# Designing a minibinder for a PEP-utilising enzyme mobile domain

The target is a bacterial PEP-utilising enzyme mobile domain-containing protein.

Target sequence: MGKFFGAPPPPSDEPGVLRGAAGSAGSVRGVARVVRSLADAQRLQPGEILVTETTAPAWTPLFASAAAVVTDTGGVLSHCAVVAREYMIPAVVGTAMATAVIPDGATIEVDGAAGVVRILAD

Starting binder, a 65-residue minibinder: PFRIEKLSPKFRKRFMRLLRIYFYIASLIEKFAEEDEDNEEIAEYLLDYLLYIFERLAAYIFKNQ

In silico complex, binder last:
Amino acid sequence: MGKFFGAPPPPSDEPGVLRGAAGSAGSVRGVARVVRSLADAQRLQPGEILVTETTAPAWTPLFASAAAVVTDTGGVLSHCAVVAREYMIPAVVGTAMATAVIPDGATIEVDGAAGVVRILAD
Amino acid sequence: PFRIEKLSPKFRKRFMRLLRIYFYIASLIEKFAEEDEDNEEIAEYLLDYLLYIFERLAAYIFKNQ
Repeated sequence: MGKFFGAPPPPSDEPGVLRGAAGSAGSVRGVARVVRSLADAQRLQPGEILVTETTAPAWTPLFASAAAVVTDTGGVLSHCAVVAREYMIPAVVGTAMATAVIPDGATIEVDGAAGVVRILAD
Repeated sequence: PFRIEKLSPKFRKRFMRLLRIYFYIASLIEKFAEEDEDNEEIAEYLLDYLLYIFERLAAYIFKNQ
């Protein structure tokens, strides 16, 4: 039952690692698609990971094809976190800087339970 | 919820076309909202109806595959 068997890990200084809140459990590796507007949303291909500032109800249809979601803002009760749990895909929310740091098209790993996103070098 | 991997390839293609249409229309509504602050409330109303219509059409696709 205990989620913590020790202190939570400190914020990472490690290059290519972002931390946020555990929005929705699960782990997946995929191509990041940094989406900044509804006009831009069509760029997300099935199985890609949606990386955006925030989500709202109008963004819900993207969750049909996204492999995971990463947001700059929001917490565990945000629209993104609630919808990601409903669609059973991993999500890390409230990273502050995901849209600024994650290169569009980069391969990333999303660990929704740990609240960690890793930018992978390939 | 409407997960694309639950669809056969034929119906997946149809759903993806519906999704592209949805976001095209949503982007026009977003542009409308950006043109004038007075349009923002109307745009929110339009987006709510657009989402409602999308969900009904998606449900039809998922039910009838």

Every structure here, and every gain, loss or lack of change in binding, is computed rather than measured.

## Mutant Arg40

Problem: What would you expect from arginine in place of the binder's Glu40?

Solution: Expect roughly unchanged binding in the model. Neither residue at this second-helix position keeps contact with the target, so reversing the charge probably matters little. The starting binder remains the parent sequence.

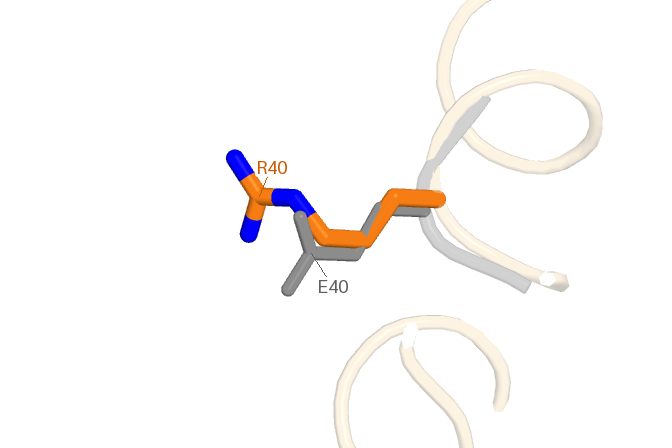
Arginine in place of Glu40, with old side chains gray, new ones orange and target residues blue, though none is near enough to appear here. Each close-up shows one of several predicted models, with close polar atoms joined by dashes; the discussion ignores those that don't recur across predictions.

## Mutant Lys39

Problem: Explain what lysine in place of the binder's Asn39 does to binding.

Solution: It enhances predicted binding, and this mutant becomes the parent sequence. Neither side chain steadily touches the target, so the contacts leave the gain unexplained.

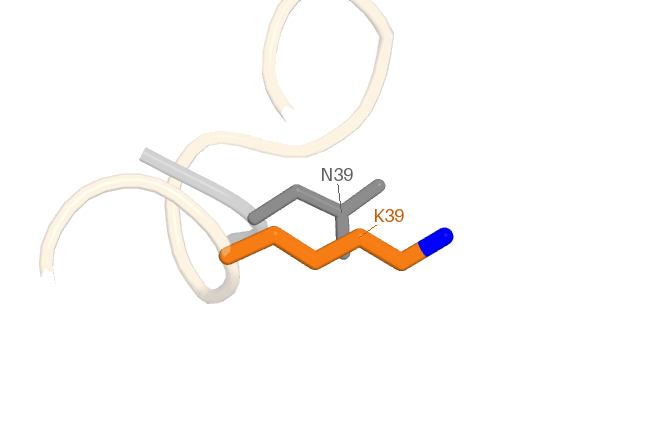
Lysine in place of Asn39, with no target residue nearby.

## Mutant Thr2, Asp30

Problem: Does threonine in place of Phe2, with aspartate in place of Glu30, improve the binder?

Solution: No, predicted binding worsens, and both are dropped. Phe2 only grazes the target's Ala64 and Tyr87, whereas threonine rests against its Ser65, Ala66 and Ala67. Aspartate keeps contact with target Leu38. However, binder Pro1 leaves target Glu86 and Tyr87, and binder Arg3 trades a hydrogen bond to the target's Phe63 backbone for a backbone bond with Ala64. This rearranged terminal loop may be the cost.

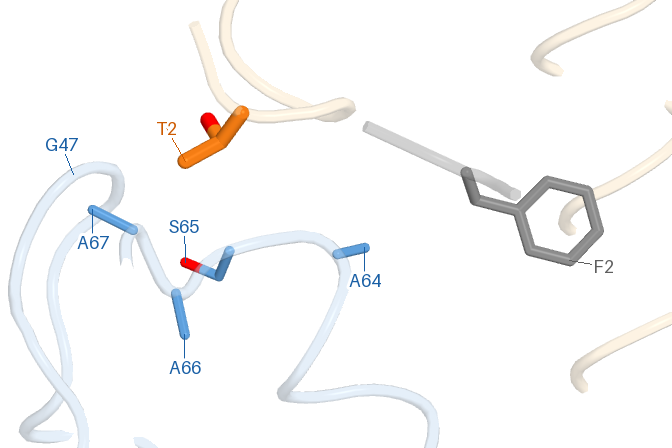
Threonine in place of Phe2 near target Ser65, Ala66 and Ala67, with the old binder laid onto the new pose.

## Mutant Met19, Lys28

Problem: What verdict would you give methionine in place of Leu19 and lysine in place of Leu28, both in the binder's first helix?

Solution: Favourable; predicted binding goes up, and both join the parent sequence. Leu19 lies against target Pro61, while the longer, flexible methionine also reaches Leu62. Position 28 has no lasting target contact either way. Wider hydrophobic coverage may help, but neither replacement is tested alone.

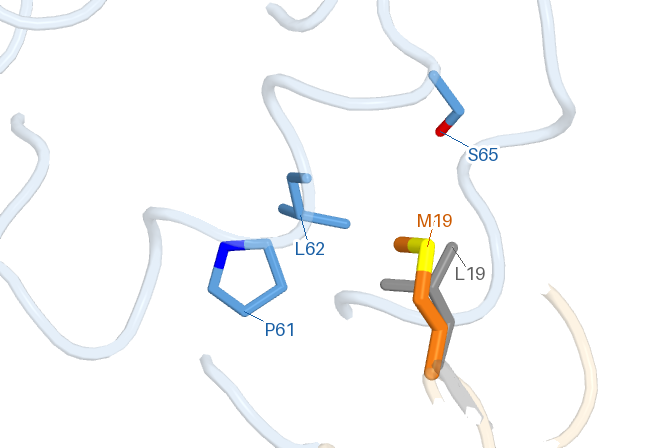
Methionine in place of Leu19 beside target Pro61, Leu62 and Ser65.

## Mutant Lys34, Pro37, Asn65

Problem: How would lysine in place of the binder's Glu34, proline in place of Glu37 and asparagine in place of Gln65 change the interaction?

Solution: It likely wouldn't change in predicted strength. None of these positions engages the target, before or after, although binder Pro1 slips off target Glu86. The parent sequence stands.

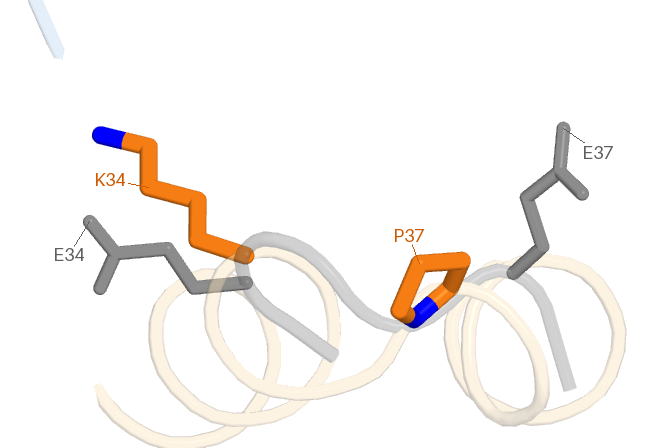
Lysine in place of Glu34 and proline in place of Glu37, with no target residue nearby.

## Mutant Arg40 on the current parent sequence

Problem: What does arginine in place of the binder's Glu40 do to binding now?

Solution: Nothing notable; predicted binding holds steady. The position still makes no stable target contact, and glutamate stays.

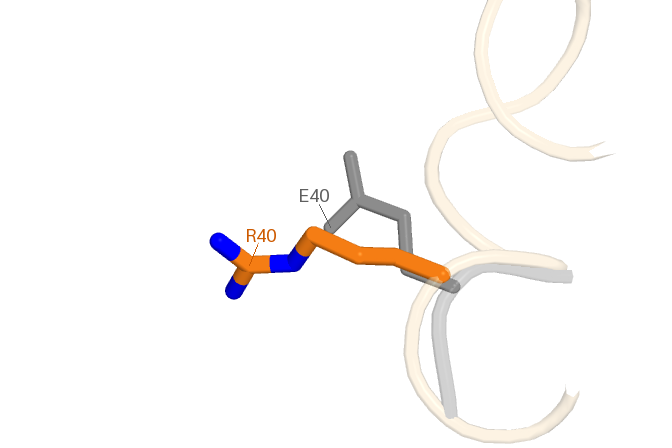
Arginine in place of Glu40, with no target residue in range.

## Mutant Asn36

Problem: What would you expect from asparagine in place of the binder's Asp36?

Solution: Expect about the same computed binding. This removes a charge from the loop between the helices, where neither residue holds on to the target. It is not kept.

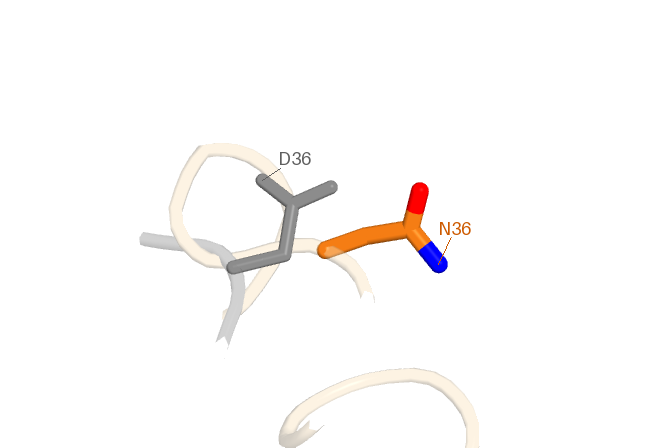
Asparagine in place of Asp36, with no target residue nearby.

## Mutant Trp2, Met5, His54

Problem: Explain what tryptophan in place of the binder's Phe2, methionine in place of Glu5 and histidine in place of Phe54 do to binding.

Solution: They greatly impair predicted binding and are discarded. Tryptophan, like phenylalanine, merely brushes target Ala64 and Tyr87, and methionine loses Glu5's faint contact with Ala64. In the second helix, histidine still meets target Pro61, but its smaller, more polar ring may suit proline less well than Phe54 does. The individual effects cannot be separated.

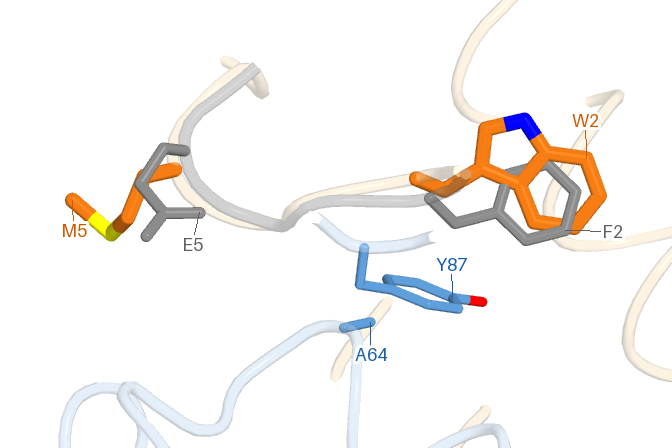
Tryptophan in place of Phe2 and methionine in place of Glu5, with target Ala64 and Tyr87.

## Mutant Tyr20

Problem: Does tyrosine in place of the binder's Arg20 improve binding?

Solution: No, it is predicted to be roughly neutral. Both residues lie against target Gln42 from the first helix, but only Arg20 has a backbone hydrogen bond with it, which therefore seems dispensable. Arginine stays.

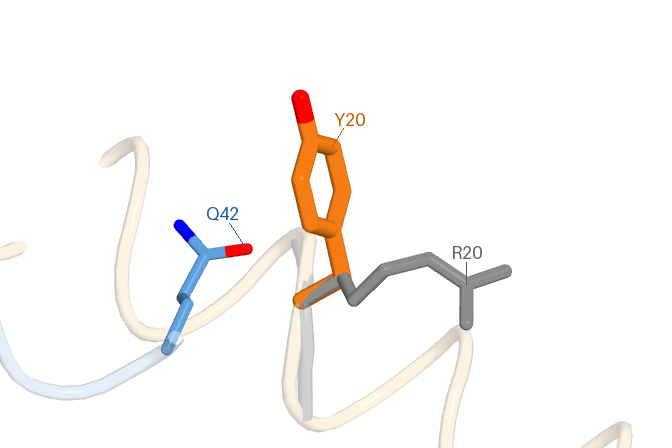
Tyrosine in place of Arg20 beside target Gln42.

## Mutant Ile1, Phe5, Val30

Problem: What verdict would you give isoleucine in place of the binder's Pro1, phenylalanine in place of Glu5 and valine in place of Glu30?

Solution: Unfavourable; predicted binding goes down, and the parent sequence stands. Isoleucine preserves contact with target Glu86 and Tyr87, and phenylalanine gains Pro46 and Ser65. But valine hardly reaches target Leu38, which Glu30 rests on, and binder Met19 loses target Pro61. Shortening position 30 may contribute, since the aspartate mutant also falls, though neither isolates it.

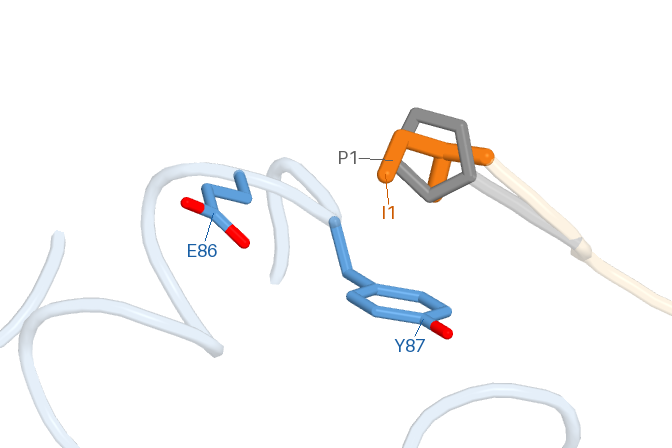
Isoleucine in place of Pro1 beside target Glu86 and Tyr87.

## Mutant Lys34

Problem: How would lysine in place of the binder's Glu34, on its own, change the interaction?

Solution: The prediction is little change. Neither residue at this spot late in the first helix has a steady target partner, and the replacement is not adopted here.

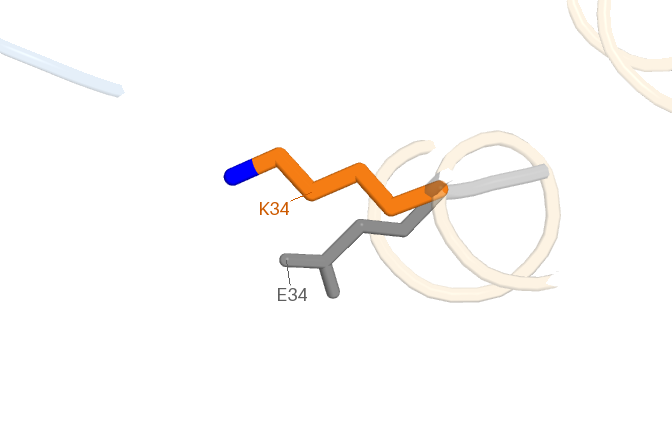
Lysine in place of Glu34, with no target residue nearby.

## Mutant Leu2, Val22, His23

Problem: What do leucine in place of the binder's Phe2, valine in place of Tyr22 and histidine in place of Phe23 do to binding?

Solution: They sharply weaken predicted binding and are dropped. The mutant cannot be placed reliably on the target, so its contacts are unknown. In the parent sequence, Phe2 contributes little contact, but Tyr22 hydrogen-bonds to the target's Ala58 backbone and leans on Pro61. Phe23 sits among target Leu38, Ala41, Gln42, Pro61 and Leu62. Losing these first-helix aromatics plausibly removes a central anchor.

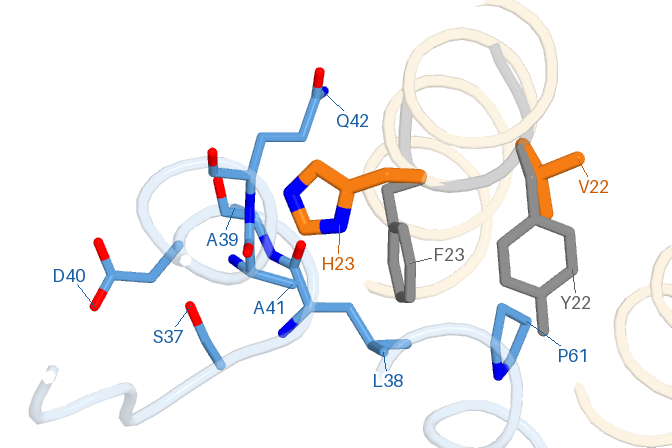
Histidine in place of Phe23 and valine in place of Tyr22, laid onto the earlier pose near target Leu38, Gln42 and Pro61.

## Mutant Gly27, Gly33, Lys34

Problem: What would you expect from glycine in place of the binder's Ser27, glycine in place of Ala33 and lysine in place of Glu34?

Solution: Expect stronger predicted binding; all three enter the parent sequence. Ser27 rests on target Ala39, whereas glycine just skims Leu38 and Ala39. Positions 33 and 34 stay out of contact. Binder Ala26 now settles against target Leu38, and binder Glu30 gains contact with target Ser37 and a hydrogen bond to the Ala39 backbone, although binder Met19 loses target Pro61.

Lys34 alone is neutral, which points towards the glycines. Removing the side chain at 27 may let the first helix sit closer.

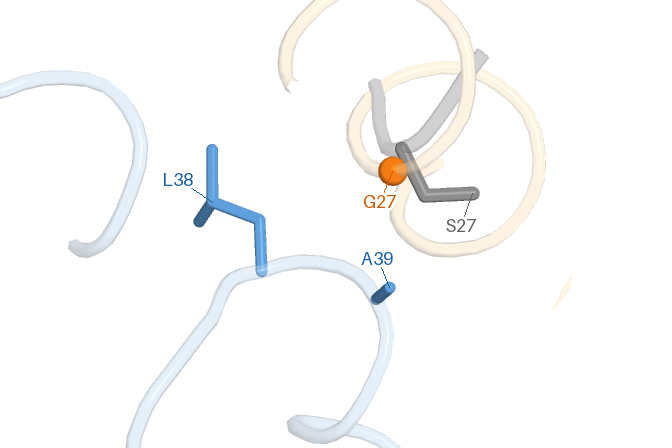
Glycine in place of Ser27 beside target Leu38 and Ala39.

## Mutant Gln27, Ala51

Problem: Explain what glutamine in place of the binder's Gly27 and alanine in place of Leu51 do to binding.

Solution: They severely impair predicted binding, and neither is kept. Alanine loses Leu51's second-helix contacts with target Pro57 and Pro61. Glutamine presses against target Leu38 and Ala39, but binder Ala26 leaves Leu38, and binder Glu30 loses Ser37 and a hydrogen bond to the target's Leu38 backbone. Added contacts from binder Met19 and Tyr22 do not compensate. Crowding at 27, a gap at 51 or both could be responsible.

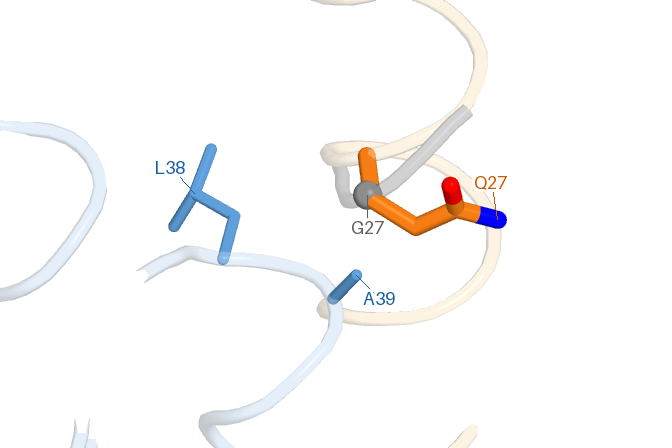
Glutamine in place of Gly27 beside target Leu38 and Ala39.

## Mutant Leu22, Val23, Ser26

Problem: Does leucine in place of the binder's Tyr22, with valine in place of Phe23 and serine in place of Ala26, improve binding?

Solution: No, predicted binding is far worse, so the parent sequence stands. Leucine loses Tyr22's hydrogen bond and packing, valine retains only target Leu62, and serine scarcely meets target Leu38. Binder Glu30 also loses target Ser37 and its bond to Ala39, while a few contacts form elsewhere. Smaller aliphatic side chains apparently cannot cover this surface as the rings do.

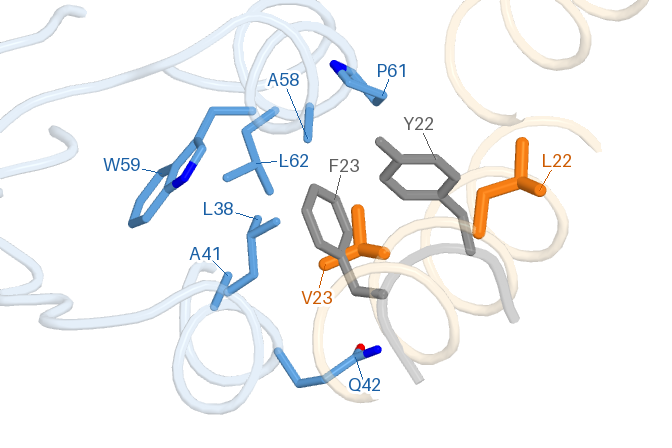
Valine in place of Phe23 and leucine in place of Tyr22 near target Leu38, Ala58, Pro61 and Leu62.

## Mutant Tyr51, Glu54

Problem: What verdict would you give tyrosine in place of the binder's Leu51 and glutamate in place of Phe54?

Solution: Strongly unfavourable; predicted binding plunges, no dependable pose emerges, and both are dropped. Leu51 covers target Pro57 and Pro61, and Phe54 also covers Pro61. Tyrosine may be too bulky there, and burying glutamate against proline would be costly.

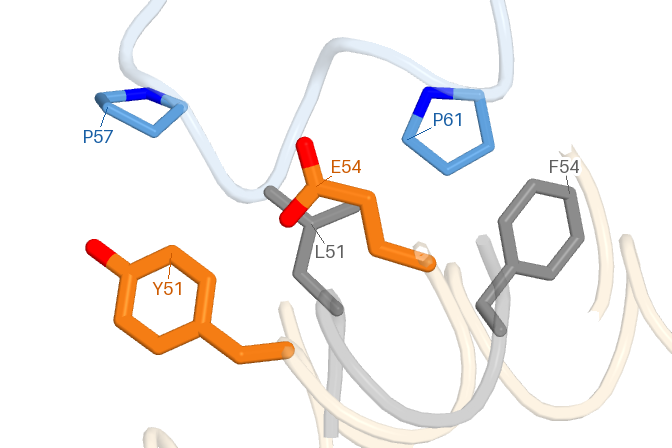
Glutamate in place of Phe54 and tyrosine in place of Leu51, laid onto the earlier pose beside target Pro57 and Pro61.

## What this target wants from a binder

The best design carries Met19, Gly27, Lys28, Gly33, Lys34 and Lys39. It is predicted to bind far better than the starting binder, with a confidently modelled interface.

Final sequence: PFRIEKLSPKFRKRFMRLMRIYFYIAGKIEKFGKEDEDKEEIAEYLLDYLLYIFERLAAYIFKNQ

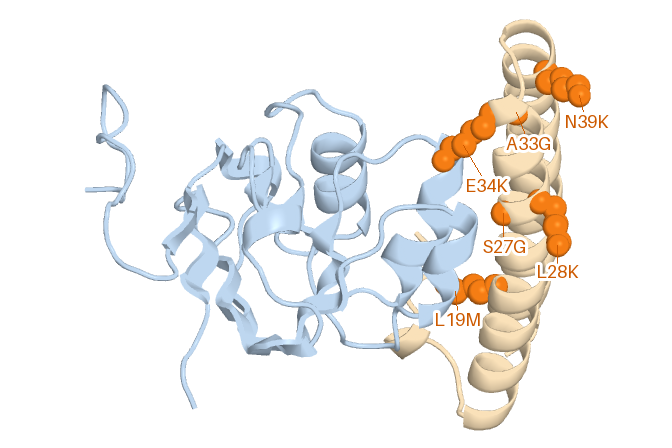
The final complex, with the target pale blue, the binder pale orange and side chains that differ from the start as orange spheres.

The predictions favor hydrophobic cover over the target's Leu38, Pro57, Pro61 and Leu62. The binder supplies it with aromatic Tyr22 and Phe23, flexible Met19, and nonpolar Leu47, Leu51 and Phe54. Small residues at binder positions 26 and 27 appear to suit the approach to target Leu38 and Ala39, whose backbone takes hydrogen bonds from the longer Glu30. In the terminal loop, binder Pro1 meets target Glu86 and Tyr87, while binder Arg3 and Ile4 hydrogen-bond to the target backbone around Ala64.

The predictions argue against shrinking binder positions 22, 23 or 30, enlarging 27, resizing 51 or making 54 polar, although these lessons all come from combined replacements. Charge changes away from the interface are mostly neutral, with Lys39 an unexplained exception.